Target, 7,8-dihydroneopterin aldolase from Bacillota: MDKIKLQEMAFYGHHGIDSEENTLGQRFFIDVEMDLDLSGAGESDNIEDSVNYAEVFSLVQSIAEGTPCKLLERVAGKINEEILARYSKVEEVATTVHKPSVPIHGILKDVSVTLHKKR

Starting nanobody, numbered sequentially rather than by an antibody scheme: QVQLVESGGGLVQAGGSLRLSCAASESLSNFLEMGWFRQAPGPEREFVATIVWKKGIQYYRNSVKGRFTISRDNAKNTVYLQMNNMKPEDTAVYYCAAERKSEDGGGSLWDYWGQGTQVTVSS

Co-folded model of the target and the binder:
Amino acid sequence: MDKIKLQEMAFYGHHGIDSEENTLGQRFFIDVEMDLDLSGAGESDNIEDSVNYAEVFSLVQSIAEGTPCKLLERVAGKINEEILARYSKVEEVATTVHKPSVPIHGILKDVSVTLHKKR
Amino acid sequence: QVQLVESGGGLVQAGGSLRLSCAASESLSNFLEMGWFRQAPGPEREFVATIVWKKGIQYYRNSVKGRFTISRDNAKNTVYLQMNNMKPEDTAVYYCAAERKSEDGGGSLWDYWGQGTQVTVSS
């Protein structure tokens, strides 16, 4: 299956279950991978045969910077739901939400969750 | 031991402008992100603006968007907050903060904080 990928989209959000996360906020990075047939667009050079990734970026931004979620899974889930609802050409979507500044006692670089959704 | 020193606070009339500076004791390239927070009378600091080291991506709380601008001077290891069209609700102690990496531990989102500088907007 052909793919469109948006990688390392950076947003500042207030998602999380801790009050510090909700009050101060933190940096999130989001990756989105959409599976679809791009053969038509590859021949026609017509945006209507593809998916406009600038619009997808704006959609992801509205969720990531919108109403805070408690779980990274909820953020990823909302993005997957909206992408499939808006872009009928997309057969499958995978969204990864990264949280590099985790307020956990201990040493780690990053926490991320990836959710897949098929049509 | 990272030190952040804020300056430029003071009294300003509503509609006026003020520029805050935050001098870091080391290169700004050592931080993933720097930002400004503020605390009015009350228990919690609130987010104002951030700037990511990589690419200089900026982010603002909605109530200051279009009025405040965060910027940096890498040669001086300094981050700025230009505050225009100030309102009485902008009155607060303003803090500079920096995030290095979670591998430093500690269980806190923002690792380093300045001592704060008072900003008062008279009506």
């Amino acid at each position: 299956m052909d793919k469109i990928k948006l990688q390392e989209m950076a947003f500042y959000g207030h998602h999380g279950i801790d009050s510090e996360e909700n009050t101060l906020g933190q940096r999130f990075f989001i990756d989105v991978e959409m599976d679809l047939d791009l053969s038509g667009a590859g021949e026609s050079d017509n945006i209507e045969d593809s998916v406009n990734y600038a619009e997808v970026f704006s959609l992801v931004q509205s969720i990531a910077e919108g109403t805070p979620c408690k779980l990274l899974e909820r953020v990823a889930g909302k993005i997957n739901e909206e992408i499939l609802a808006r872009y009928s050409k997309v057969e499958e979507v995978a969204t990864t939400v990264h949280k590099p500044s985790v307020p956990i006692h201990g040493i780690l670089k990053d926490v991320s969750v990836t959710l897949h959704k098929k049509r | 031991q990272v030190q952040l020193v804020e300056s430029g606070g003071g009294l300003v009339q509503a509609g006026g402008s003020l520029r805050l500076s935050c001098a870091a004791s080391e290169s700004l390239s050592n931080f993933l992100e720097m930002g400004w927070f503020r605390q009015a009378p009350g228990p919690e600091r609130e987010f104002v603006a951030t700037i990511v080291w990589k690419k200089g991506i900026q982010y603002y709380r909605n109530s200051v968007k279009g009025r405040f601008t965060i910027s940096r001077d890498n040669a001086k290891n300094t981050v700025y907050l230009q505050m225009n069209n100030m309102k009485p609700e902008d009155t607060a102690v303003y803090y500079c903060a920096a995030e290095r990496k979670s591998e430093d531990g500690g269980g806190s989102l923002w690792d380093y904080w300045g001592q704060g500088t008072q900003v008062t907007v008279s009506s």

All structures and outcomes here come from computational prediction, not from experiment.

## Trial 1

The nanobody receives E33Y, S102H, G106S and G107L. In CDR1, E33 forms a salt bridge with target R27. In CDR3, S102 hydrogen-bonds to the backbone of target L108, and both glycines skim the loop around target H105.

Predicted affinity falls sharply. The variant cannot be placed reliably, so its contacts offer no explanation. Losing a charge pair and stiffening a glycine-rich loop are both plausible causes.

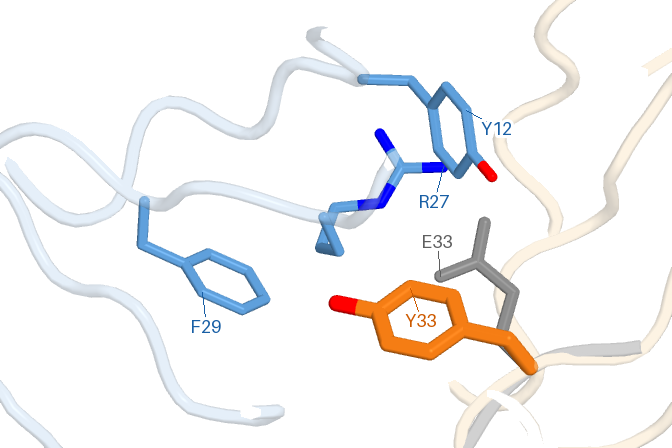
E33Y overlaid on the earlier pose near target Y12, R27 and F29, with the old side chain gray, the new one orange and target residues blue. Throughout, dashed lines are the polar contacts of just the one model drawn; the text counts only contacts that most of the models share.

## Trial 2

This trial combines L32V, V52E, W53L and S102R. Binder L32 and W53 have no lasting contacts, V52 in CDR2 rests against target R27, and S102 bonds to target L108.

The set is predicted to improve binding greatly and becomes the running best. E52 still lies against target R27, V32 grazes it, L53 stays free, and R102 hydrogen-bonds to the backbone of target V102 and I104. Binder Y59 leaves target E65 and spreads over A10, F11 and R27, while binder T50 loses its hold on target Y12 and R27. An acid beside arginine plausibly helps, but no mutation is isolated.

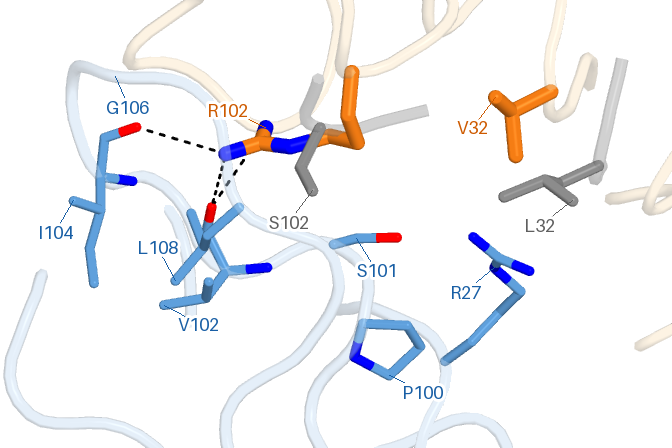
S102R and L32V with target R27, V102, I104 and L108.

## Trial 3

K54D and K55R alter CDR2, where K54 has no regular partner and K55 just reaches target E8.

Predicted affinity rises, and both mutations join the running best. R55 forms a salt bridge with target E8, and binder E52 gains one with target R27. These charge pairs likely explain the gain, though D54, still out of contact, could help indirectly. Binder R102 now only brushes target I107.

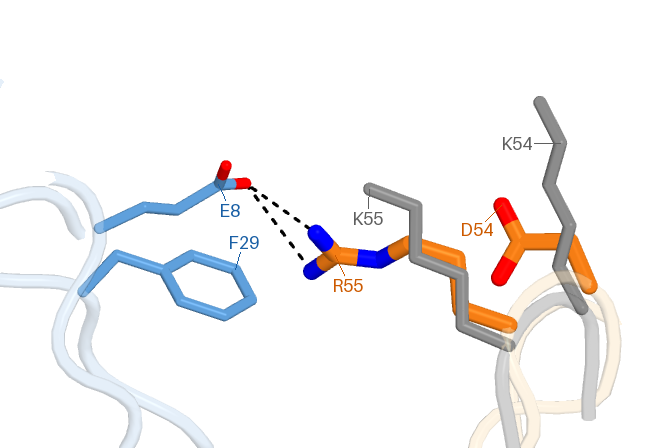
K55R and K54D near target E8 and F29.

## Trial 4

The mutations are Y59R, R102H, E103G and S108T. Binder Y59 covers the target's strand residues A10, F11, Y12 and R27. Binder R102 and E103 brush target I107, and S108 skims target E20 and P103.

The combination is computed to be unfavorable. R59 hydrogen-bonds to the backbone of target F11 but gives up A10. H102 and G103 lose touch, and T108 changes little. Trading an aromatic ring for a positive charge beside target R27 may be the cost.

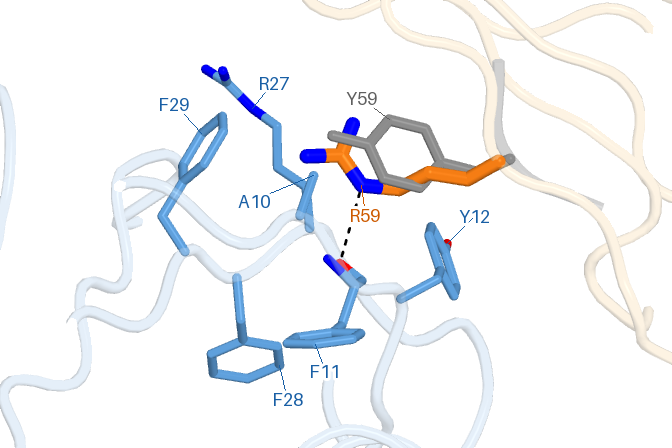
Y59R with target A10, F11, Y12 and R27.

## Trial 5

Next come T50I, R55L, D104Y and S108V. Binder R55 pairs with target E8, while T50, D104 and S108 lightly touch target Y12, I107 and E20/P103, respectively.

These changes are predicted to impair binding. I50 settles against target Y12, V108 stays peripheral, and L55 and Y104 find no partner. The bridges to target E8 and, from binder E52, to R27 both vanish, probably outweighing the added packing.

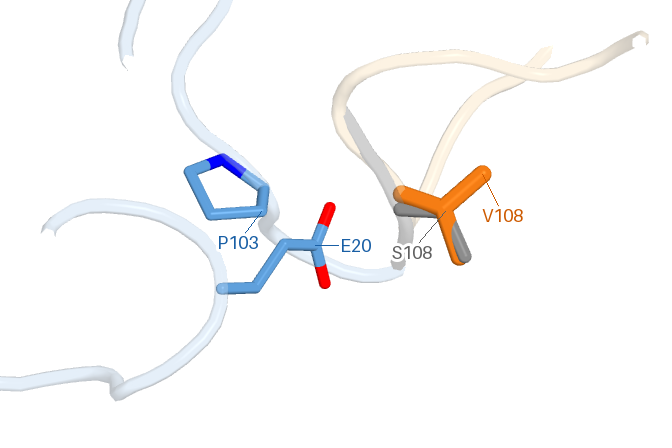
S108V beside target E20 and P103.

## Trial 6

E52A is tried with R100K, R102S and S108G. Binder E52 bridges to target R27, R100 has no partner, and R102 and S108 make only glancing contacts.

Predicted affinity falls. A52 scarcely reaches target R27, the CDR3 replacements add little, and binder L109 slips off target P103. The missing carboxylate is the likeliest cause, despite new hydrogen bonds from binder W110 to target Y12 and G25.

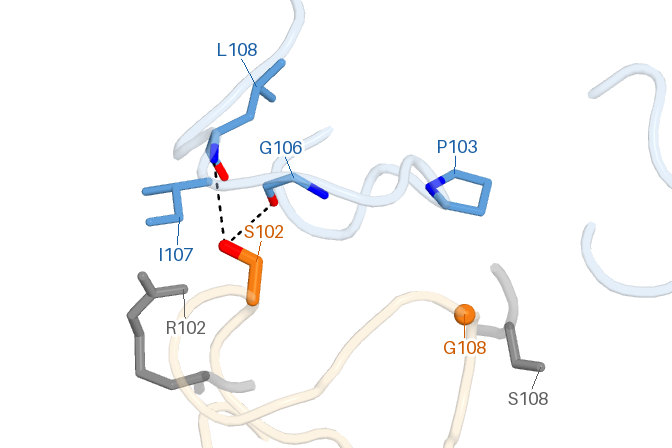
R102S and S108G near target P103, G106, I107 and L108, with the old binder overlaid on the new pose.

## Trial 7

This variant carries T50V, I57N, R102Y and D104T. All four original residues make slight contacts: T50 with target Y12, I57 with A10, and the other two with I107.

Predicted binding is essentially unchanged, and the running best stays. V50 leans on target Y12, N57 still grazes A10, and Y102 and T104 lose contact. Binder E99 gains a bridge to target R27 as binder W110 leaves target L24, so gains and losses may cancel.

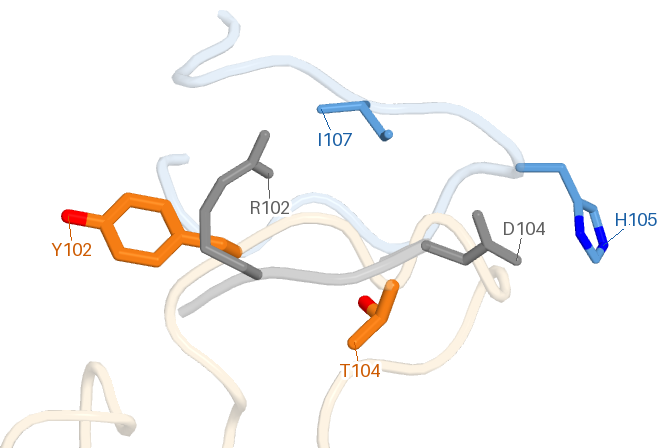
R102Y and D104T near target H105 and I107.

## Trial 8

Y59T is paired with G107Q. Binder Y59 spans the target's strands, and G107 lies lightly against target E20, P103, I104 and H105.

The pair is computed to be strongly unfavorable. T59 keeps target Y12 and hydrogen-bonds to R27 but drops A10 and F11. Q107 makes no lasting contact, and binder E52 separates from target R27. Threonine seems too small to replace the ring, and glutamine may distort CDR3.

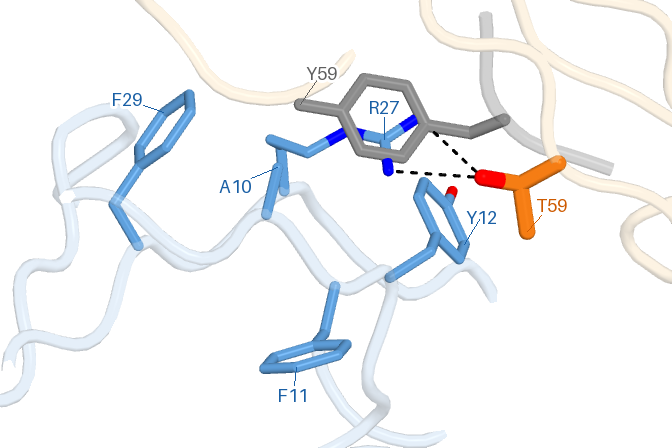
Y59T with target A10, F11, Y12 and R27.

## Trial 9

The mutations here are R55Y, Y59L, G105Q and W110M. Binder R55 bridges to target E8, Y59 covers the strands, G105 skims target G106, and W110 sits against the target's helical L24.

Predicted affinity drops. L59 preserves tyrosine's partners and Q105 makes a backbone hydrogen bond with target G106, but Y55 loses target E8 and M110 leaves L24. The bridge from binder E52 also breaks. These losses could explain the result without implicating leucine.

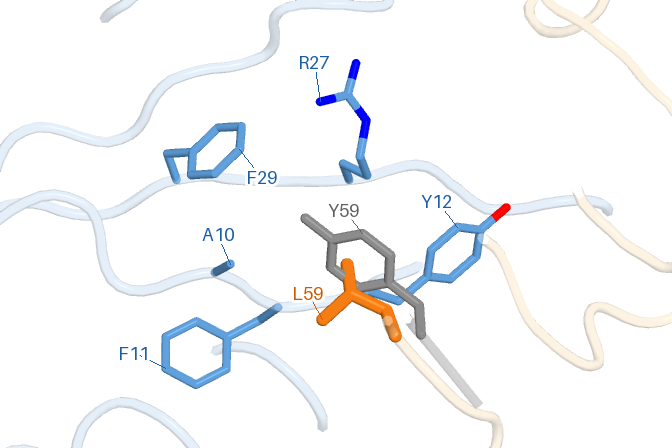
Y59L against target A10, F11, Y12 and R27.

## Trial 10

Y59E accompanies E103M, G107L and S108T. Binder Y59 lies across the strands, while E103, G107 and S108 only brush the target, around I107, H105 and P103, respectively.

The set is predicted to impair binding severely. E59 takes over the bridge to target R27 from binder E52, abandons target A10 and F11, and approaches the like-charged target E65. L107 presses against target H105, while M103 and T108 remain marginal. Repulsion, lost packing and the missing glycine may all contribute.

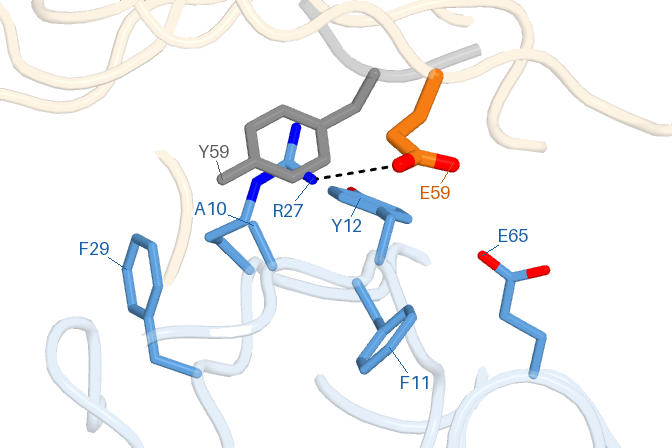
Y59E with target Y12, R27 and E65.

## Trial 11

E99D and G106F change CDR3, where E99 hydrogen-bonds to target S101 and G106 grazes target H105.

The computed effect is neutral, and neither is kept. The shorter D99 hardly reaches target S101, and F106 still only grazes H105. The hydrogen bond appears dispensable, and position 106 seems to have room.

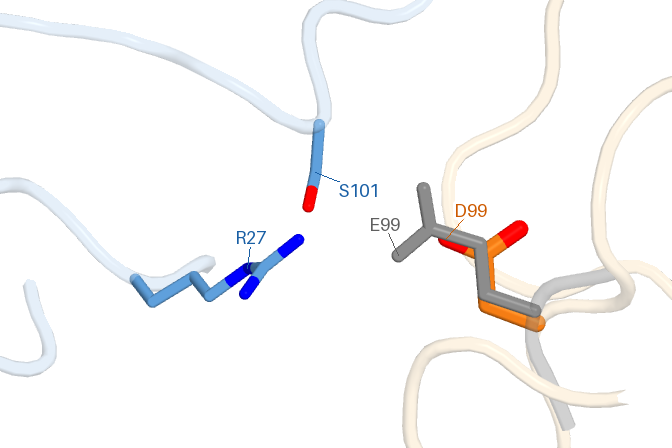
E99D near target R27 and S101.

## Trial 12

R55L and S108T replace the binder's partner for target E8 and a serine skimming target E20 and P103.

Predicted affinity declines. T108 keeps the same faint contacts, whereas L55 loses target E8. With nothing else visibly changing, this is the clearest suggestion that the salt bridge matters.

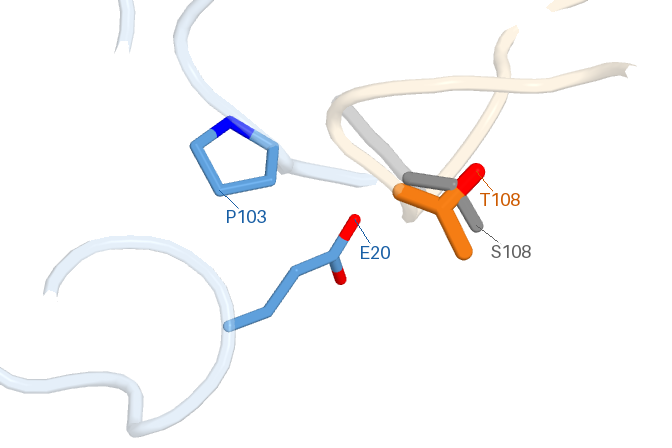
S108T beside target E20 and P103.

## Trial 13

V32H is combined with Y59T. Binder V32 grazes target R27, and Y59 covers target A10, F11, Y12 and R27.

The pair is computed to be unfavorable. H32 brushes target P100, T59 again drops target A10 and F11, and binder E52 loses its bridge. The decline is smaller than in trial 8, hinting that G107Q carries its own cost there.

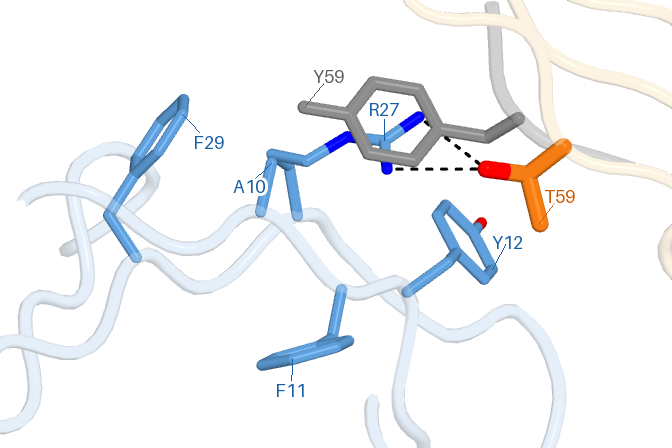
Y59T beside target A10, F11, Y12 and R27.

## Trial 14

R102K and S108F replace CDR3 residues that lightly touch target I107 and E20/P103, respectively.

Predicted affinity holds level, leaving the running best in place. K102 hydrogen-bonds to the backbone of target V102, and F108 lies against target P103 and H105. Binder L109, however, loses target E20 and P103, so the new contacts may merely replace old ones.

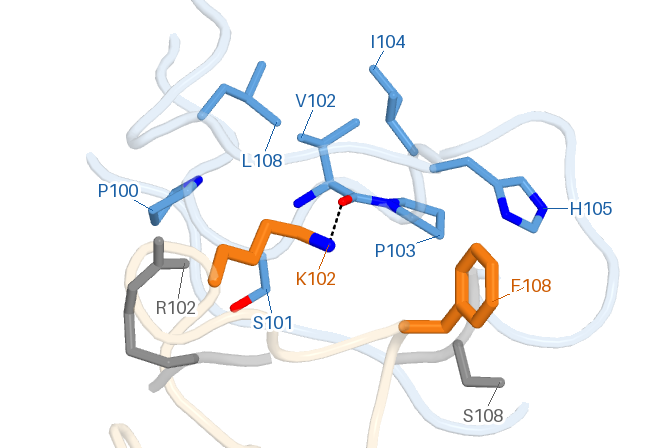
R102K and S108F with target V102, P103 and H105, the old binder overlaid on the new pose.

## Trial 15

The mutations are E33N, E52D, D104Y and S108Y. Both binder glutamates bridge to target R27, while D104 brushes target I107 and S108 skims target E20 and P103.

Predicted binding barely moves, and none is kept. D52 retains its bridge, and N33 stays against target R27 while hydrogen-bonding to S101. Y104 is free, and Y108 covers target P103 and H105 as binder L109 loosens. One acid beside target R27 may suffice in this setting.

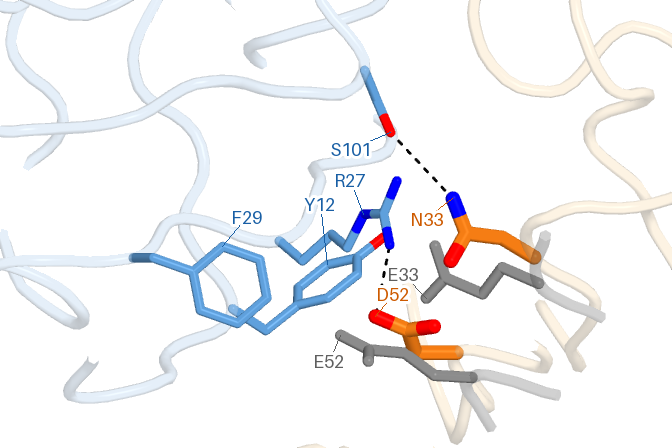
E33N and E52D with target R27 and S101.

## Overall best

The best design comes from trial 3 and carries L32V, V52E, W53L, K54D, K55R and S102R. Its modelled interface is confident, and its predicted binding is far better than the start's.

Final sequence: QVQLVESGGGLVQAGGSLRLSCAASESLSNFVEMGWFRQAPGPEREFVATIELDRGIQYYRNSVKGRFTISRDNAKNTVYLQMNNMKPEDTAVYYCAAERKREDGGGSLWDYWGQGTQVTVSS

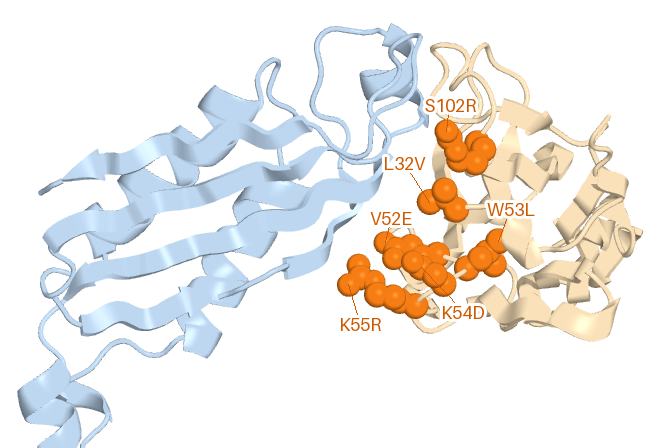
The final complex, with the target pale blue, the binder pale orange and side chains that differ from the start as orange spheres.

## What the target wants

The predictions favor complementary charges: acids at binder 33 and especially 52 for target R27, and arginine at binder 55 for target E8. They also favor a large hydrophobic side chain at binder 59, with tyrosine best supported, across target A10, F11, Y12 and R27.

Hydrophobic contacts complete the modelled interface. Binder F47 meets target Y12, binder F37, W110 and W113 surround target L24, and binder L109 lies between the target's E20 helix and P103 loop. Of these, only W110 is ever mutated.

Binder positions 102, 104, 106 and 108 appear tolerant, though added bulk brings no predicted gain. The predictions argue against small or charged residues at 59, uncharged ones at 55, and replacing G107. Every variant lacking that glycine fares far worse, although always alongside other mutations.